Designing a Minibinder for PilZ

A phenylalanine next to an arginine on a loop marks one side of this site on PilZ, a type IV pilus assembly protein from Psychromonas. Hydrophobic strand residues, other loops and a helix make up the rest. The binder is an 85-residue helical miniprotein. All structures and effects here are predicted by modelling, with none tested by experiment.

Target sequence: MIIGQDERRLFHRMAIESTVKIILNEQEYQGICKDLSSTGMSVRLTDNIVQHGDKIEIKLGEEGSRFPPFSANATVVRMSEHDDHYMAALELTAVT

Starting binder: SNKERKKIIKKIKKLLDILEKLIKILKKQESKVIQDRIKIVTRFLFVVVAQLFKKLDPNDKVVKKLIKRADKLKDKFDDVVKKFQ

The predicted pose of the binder on its target:
């Protein structure tokens, strides 16, 4: 517990439920951000569109909104298959 | 509906509480790695809040107060980020 001021405590996975855009190989897909932490994001997908190691871009929001839109590079760390969907674990690497 | 409105307002309040804490932590951070991580999460969360506001009546008195709070937090965030540059 030496890491008592650990950013993980302040960035515990937060339930979000926001629709995000995933850009892979210049193709756009839609997913739902289920939760967010200081190092990563989990996204629910209806199709098997990404794989471990893929380099993608994650986008949220539109120009003209109250705050500037979000865009960031991410790497797919893990994919898991569930009964009716897929879950992608992403590591966010840099704002774009 | 009024039930959905209350649910969205509760979520916005929770997100603004988190944003406030993140900005306070960012202000005290000396590590660039931690600063960058907080900036990324904070930017994403502001957009989530903006999207939730779009689902609410902007003339609602409670909503107007929350918008002002969000705008003030965004100004604080921008000021803190500027001082690191």
């Amino acid at each position: 517990m030496i890491i008592g001021q650990d950013e993980r405590r302040l960035f515990h996975r937060m339930a979000i439920e926001s629709t995000v855009k995933i850009i892979l190989n210049e193709q756009e897909y839609q997913g739902i951000c289920k939760d967010l932490s200081s190092t990563g994001m989990s996204v629910r997908l209806t199709d098997n569109i990404v794989q471990h190691g893929d380099k993608i871009e994650i986008k949220l929001g539109e120009e003209g909104s109250r705050f500037p839109p979000f865009s960031a590079n991410a790497t797919v760390v893990r994919m898991s298959e569930h009964d009716d969907h897929y879950m992608a674990a992403l590591e966010l690497t840099a704002v774009t | 509906s009024n039930k959905e409105r209350k649910k969205i307002i509760k979520k916005i309040k929770k997100l603004l509480d988190i944003l406030e804490k993140l900005i306070k932590i960012l202000k005290k951070q000396e590590s660039k790695v931690i600063q960058d991580r907080i900036k990324i999460v904070t930017r994403f969360l502001f957009v989530v809040v903006a999207q939730l506001f779009k689902k609410l009546d902007p003339n609602d008195k409670v909503v107007k107060k929350l918008i002002k709070r969000a705008d003030k937090l965004k100004d604080k965030f921008d000021d803190v980020v500027k001082k690191f540059q």

Mutations always belong to the binder, and each mutant is built on and compared with the best design so far. At the start, the binder's first helix runs past target F11 and M14, its second lies over target L36, L60 and F70, and its third meets target R66 and F67.

1. Is the L22M, V48L, A70F mutant predicted to bind more weakly than the starting design, or more strongly? More weakly, the prediction says. M22 still meets target F11, L48 trades target I16 for S18 and L60, and the new ring at 70 touches target R66 as well as F67. The contacts do not explain the loss, and the starting design stays.

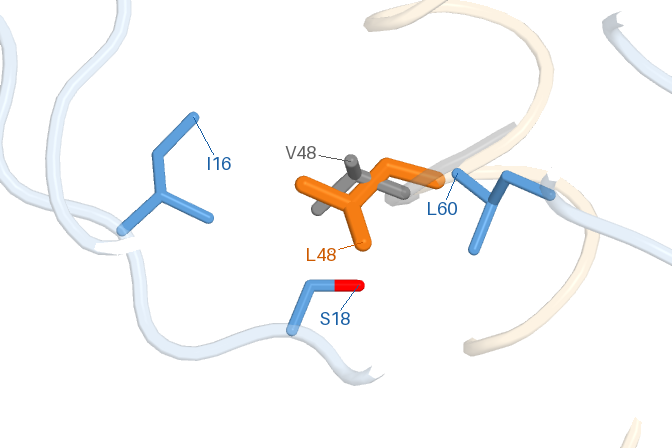
V48L near target I16, S18 and L60, with the old side chain gray, the new one orange and target residues blue. Dashes in these pictures mark polar contacts in a single prediction; the description keeps to bonds found in a majority of the models.

2. Do I18Y, V33R, I34N and I67M do anything to binding at all? Yes, they are predicted to strengthen it. In the first helix, I18 touched only target M14, whereas Y18 adds F11 and H12 and hydrogen bonds to the H12 backbone. N34 reaches target L10, R33 grazes target D6, and M67 stays against target R66. Tyrosine's broad ring and polar tip plausibly suit this loop, though its share cannot be isolated. All four mutations carry forward.

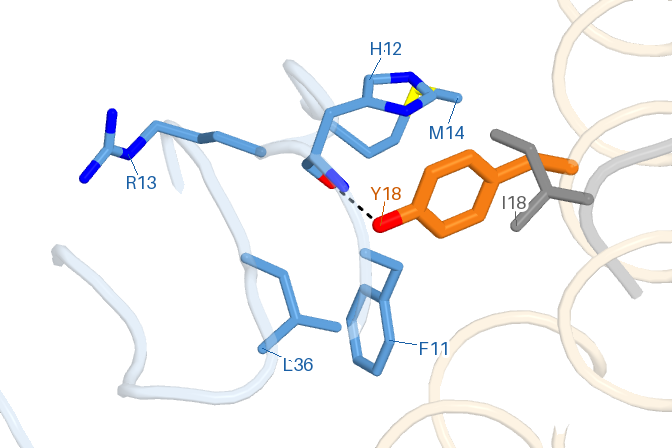
I18Y beside target F11, H12 and M14.

3. Do L15V, Y18F and A70G make this a better or a worse binder? A much worse one, by prediction. Lacking the hydroxyl, F18 loses the hydrogen bond and keeps only target M14. V15 also keeps M14, while G70 hardly reaches target F67. Other contacts with target L10 and F11 disappear, suggesting that the hydroxyl helps seat this side.

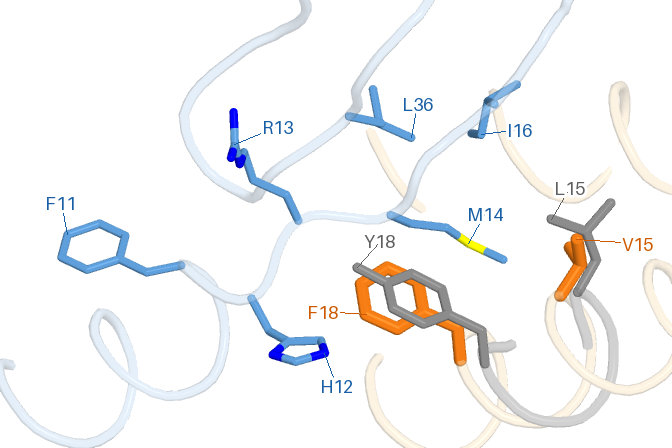
Y18F and L15V near target F11, H12 and M14.

4. Would K11R, L45R, V48Q and K74R make the predicted binding weaker, or stronger? Far weaker, as modelled. R45 leaves target L36 for M14, and R11 makes no lasting contact. Q48 gains a hydrogen bond to target S18 and R74 adds target P68, but these may not repay putting a charge where leucine met a hydrophobic strand.

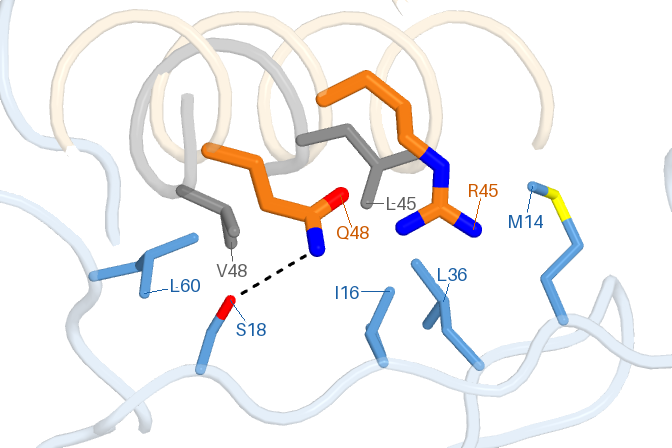
L45R and V48Q near target M14, S18 and L36.

5. Do Y18H, F44M and V48R affect binding at all? Yes, they are expected to weaken it greatly. H18 loses target F11 and H12. M44, in the second helix, keeps most of the phenylalanine's hydrophobic partners but not target V20. R48 hydrogen bonds to the backbone of target E17, and the whole binder shifts, so blame is hard to place.

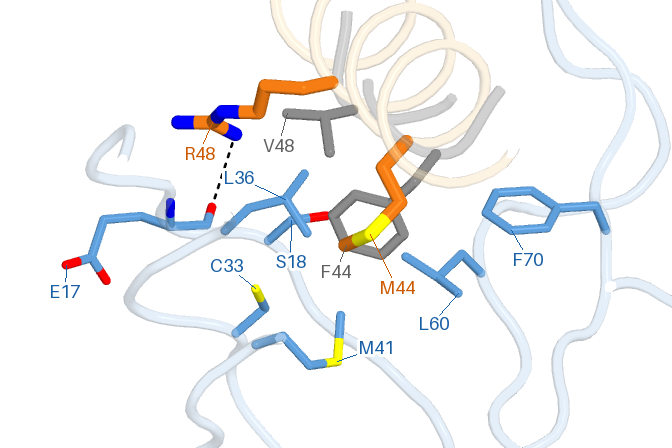
F44M and V48R near target E17, L36, L60 and F70.

6. Is the R43M, F46I, Q51M, K54S mutant a better or a worse binder? Much worse, as modelled. M43 adds target V95 and M51 adds target G61, while S54 gives up faint contact with target E62 and S65. I46 still touches target F67, but binder A70 no longer does. Poorer cover of that ring may matter, though the contacts hardly explain so large a drop.

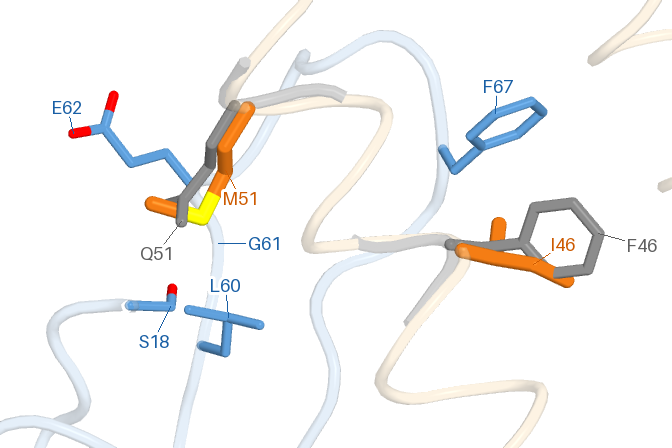
Q51M and F46I near target L60, G61 and F67.

7. Is the Y18H, I40L, F44N, Q51P mutant expected to bind more weakly, or more strongly? Far more weakly, by prediction, and it cannot be placed reliably on the target, so its contacts are unknown. Asparagine is a poor chemical match for the hydrophobic pocket F44 occupied, and proline can disrupt the second helix. Either could contribute.

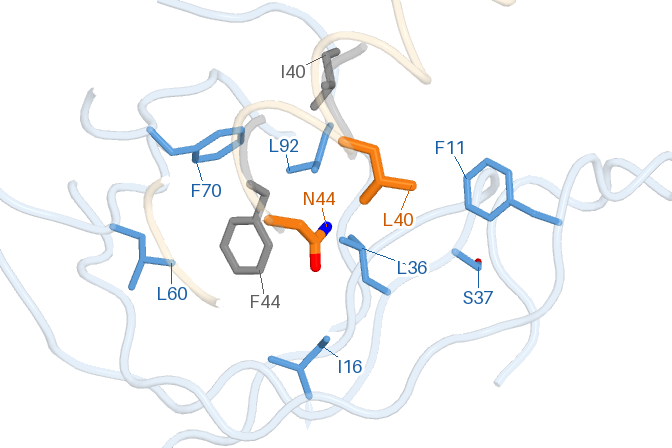
F44N and I40L near target L36, F70 and L92, with the mutant overlaid on the earlier design's pose.

8. Do K21D, I25Q and V47A do anything to binding? Yes, they strengthen it in the prediction. I25 only brushed target L10 and F11, whereas Q25 hydrogen bonds to the L10 backbone. A47 keeps target L60 but releases P69 and F70, and position 21 stays out of contact. Binder F44 now reaches target I16 and binder V48 settles against target L60, so the smaller alanine may let the helix sit closer. All three carry forward into the new best design so far.

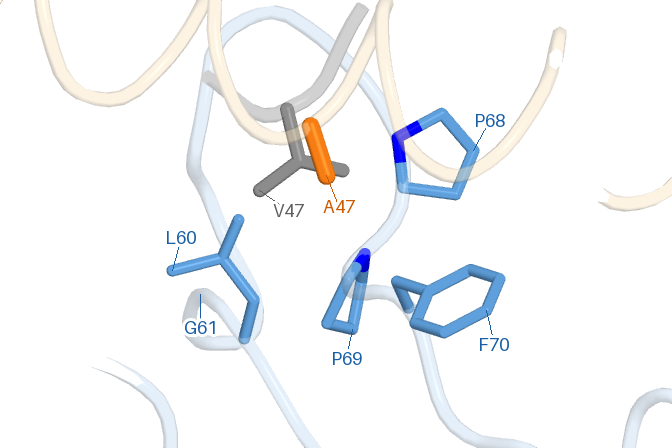
V47A beside target L60, P69 and F70.

9. Do K11N, I38W, I40M and K74Y make a better or a worse binder? A worse one, by prediction. The shorter N11 loses lysine's hydrogen bond to the backbone of target I16, and M40 loses target A94. W38 finds no new partners despite its bulk. Y74 adds target P68, apparently too little to compensate.

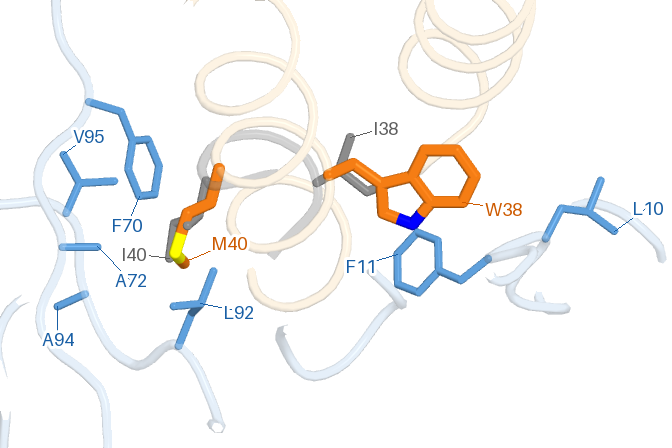
I40M and I38W near target L10, F11, A94 and V95.

10. Would L15W, R33S and F46M leave the computed binding weaker, or stronger? Much weaker, the prediction says. S33 cannot keep the salt bridge R33 now makes with target E7. W15 reaches target I16 while binder K11 loses its hold there, perhaps crowded out. M46 still meets target F67, though without an aromatic ring.

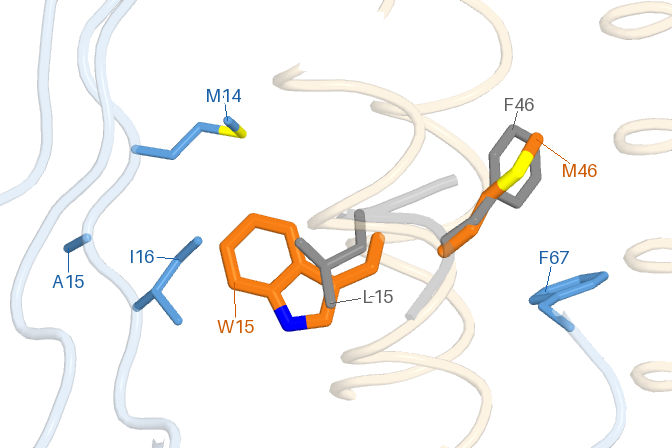
L15W and F46M near target M14, I16 and F67.

11. Do Q29K, I40Y and F44L change binding at all? Yes, they are computed to weaken it sharply. L44 keeps target L36, L60 and F70 but loses I16, C33 and M41, suggesting an underfilled pocket. Y40 gains a hydrogen bond to the backbone of target S38 while losing A94, and K29 drops a faint contact with target L10.

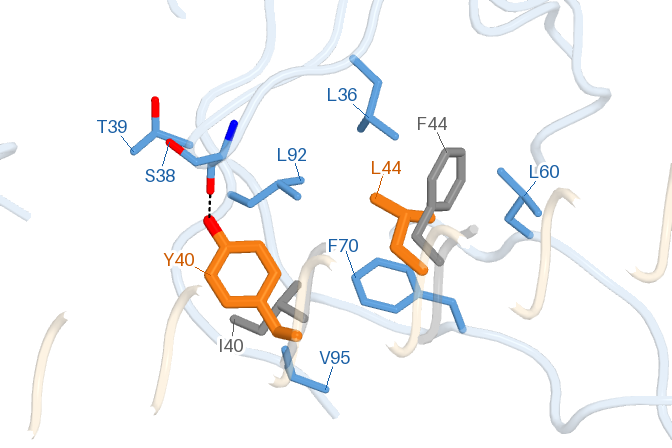
F44L and I40Y near target L36, S38, L60 and F70.

12. Is the K11L, F44L, F46G mutant a better or a worse binder? Far worse, as modelled. L11 touches target I16, but its side chain cannot hydrogen bond. L44 again misses target I16 and C33, and G46 scarcely meets target F67. Removing both rings probably leaves the second helix too little hydrophobic surface.

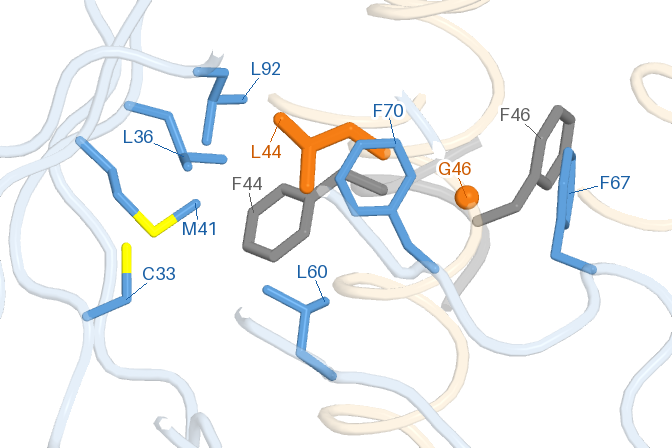
F44L and F46G near target C33, L36 and F67.

13. Is the F44I, F46M, M67W, D71K mutant predicted to bind more weakly, or more strongly? Far more weakly, as computed. I44 retains only target L36 and F70. In the third helix, K71 breaks the salt bridge with target R66 and puts like charges near each other. M46 and W67 both touch target F67, without rescuing the design.

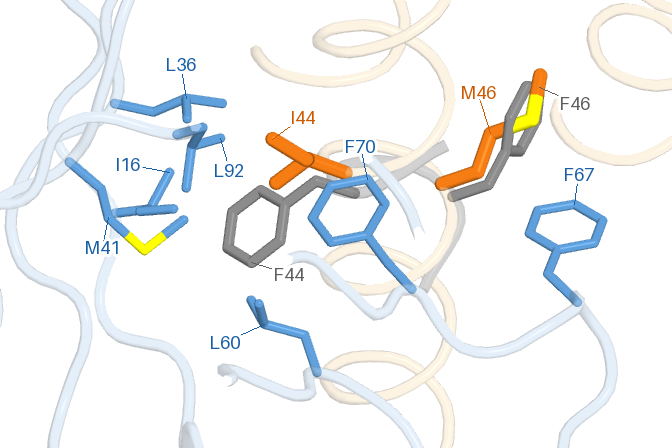
F44I and F46M near target L36, F67 and F70.

14. Do K11H, R33Y, R43S and F44M have any effect on binding? Yes, a large predicted weakening. H11 loses the hydrogen bond to target I16, Y33 loses the salt bridge to target E7, and S43 only skims target F70. M44 reaches just target L36 and F70 this time, so a flexible chain seems an unreliable substitute for the ring.

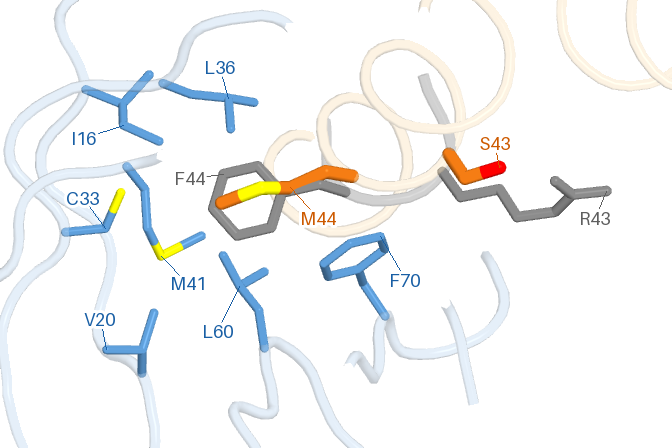
F44M and R43S near target L36, M41 and F70.

15. Do K11Y, R33T, F44I and F46E make a better or a worse binder? A far worse one, by prediction. Y11 hydrogen bonds to the backbone of target A15 and E17, but T33 loses target E7 and I44 again holds only target L36 and F70. E46 sets a charge against the nonpolar target F67, which is probably costly.

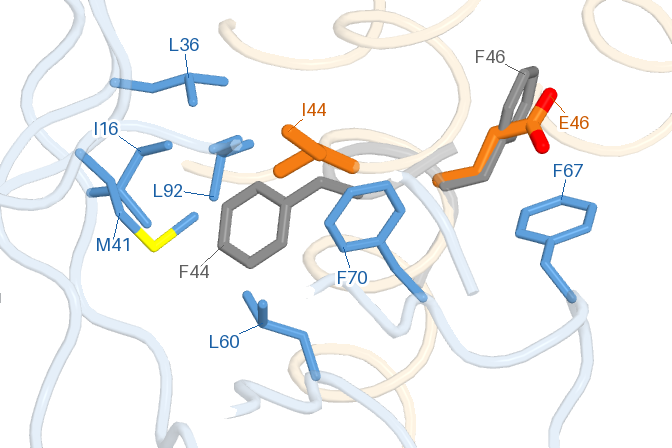
F44I and F46E near target L36, F67 and F70.

16. Would I40W, R43V and K54S make the modelled binding weaker, or stronger? Much weaker, by prediction. W40 spreads onto target L36, S37 and S38, hydrogen bonding to the S38 backbone, but leaves A94. V43 hardly reaches target F70, and S54 loses a salt bridge with target E62. The first helix also loses contacts, so more contact at one position need not mean a better fit overall.

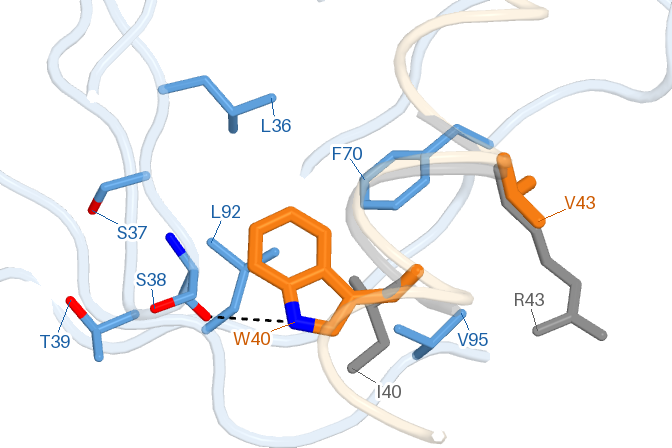
I40W and R43V near target S38, F70 and V95.

17. Do L22F, R33F and I40A do anything to binding? Yes, they are expected to weaken it. A40 is too short for target L92, A94 and V95, and only grazes F70. F22 swaps target F11 for M14, F33 gives up target E7, and binder Y18 loses its hydrogen bond to target H12.

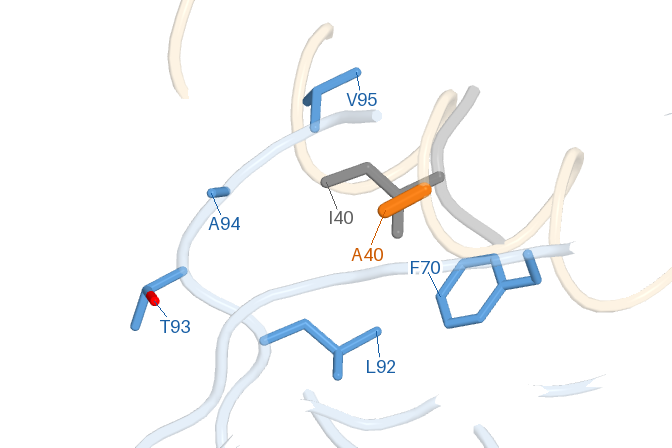
I40A beside target F70, L92 and V95.

18. Is the I40D, V41F, Q51T, K74H mutant a better or a worse binder? Much worse, as modelled. D40 brings a charge to a hydrophobic patch and keeps only target V95, a plausible cause. F41 adds target S37 and S38, T51 hydrogen bonds to target S18, and H74 stays on target F67, but binder K11 and L22 lose their contacts.

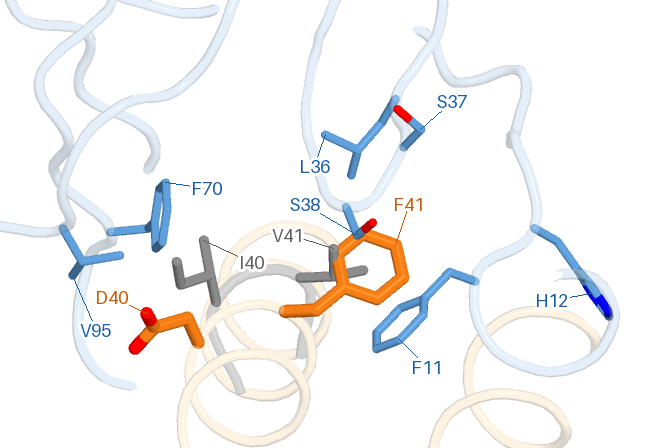
V41F and I40D near target F11, S38 and V95.

19. Is the N34D, R43A, F44V mutant expected to bind more weakly, or more strongly? Far more weakly, the prediction says. The small V44 loses target I16, C33 and L60, again suggesting an underfilled pocket. D34 loosens from target L10, while A43 still touches target F70.

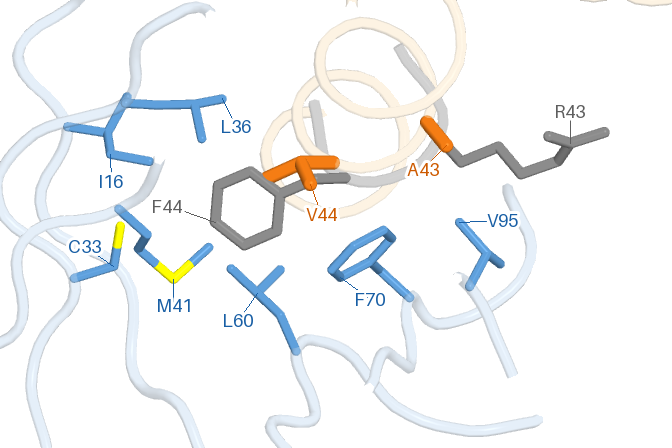
F44V and R43A near target I16, C33, L60 and F70.

The best design overall is mutant 8, carrying I18Y, K21D, I25Q, V33R, I34N, V47A and I67M. It is predicted to bind better than the start, with a confidently modelled interface.

Final binder: SNKERKKIIKKIKKLLDYLEDLIKQLKKQESKRNQDRIKIVTRFLFAVVAQLFKKLDPNDKVVKKLMKRADKLKDKFDDVVKKFQ

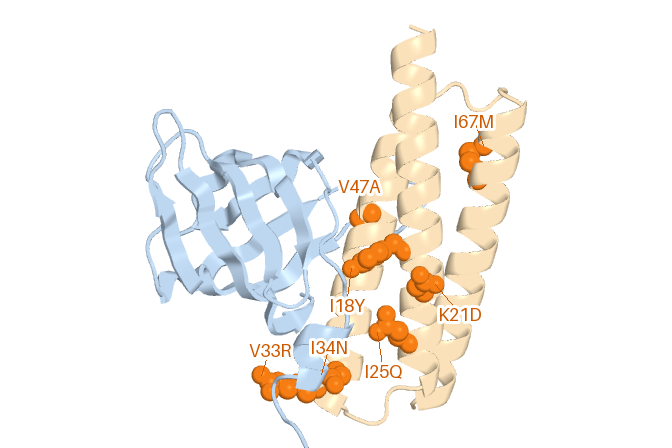
The final complex, with the target pale blue, the binder pale orange and side chains changed from the start as orange spheres.

What does this target want? The predictions favor phenylalanine at binder position 44, in the pocket formed by target I16, C33, L36, M41, L60 and F70. Every mutant replacing it fares far worse, although each carries other mutations too. Nearby, they favor isoleucine at 40 against target L92, A94 and V95, a small alanine at 47 against target L60, and phenylalanine at 46 against target F67.

Around this hydrophobic center, they favor side chains that can hydrogen bond to the target's backbone: binder K11 to target I16, Y18 to target H12 and Q25 to target L10. Complementary charges line the rim, with binder R33, K54 and D71 facing target E7, E62 and R66, respectively. Since the mutations come in groups, each preference is an inference. The predictions argue against shrinking the aromatic anchors, placing charges at 40, 45 or 46, and adding bulk merely to touch more of the target.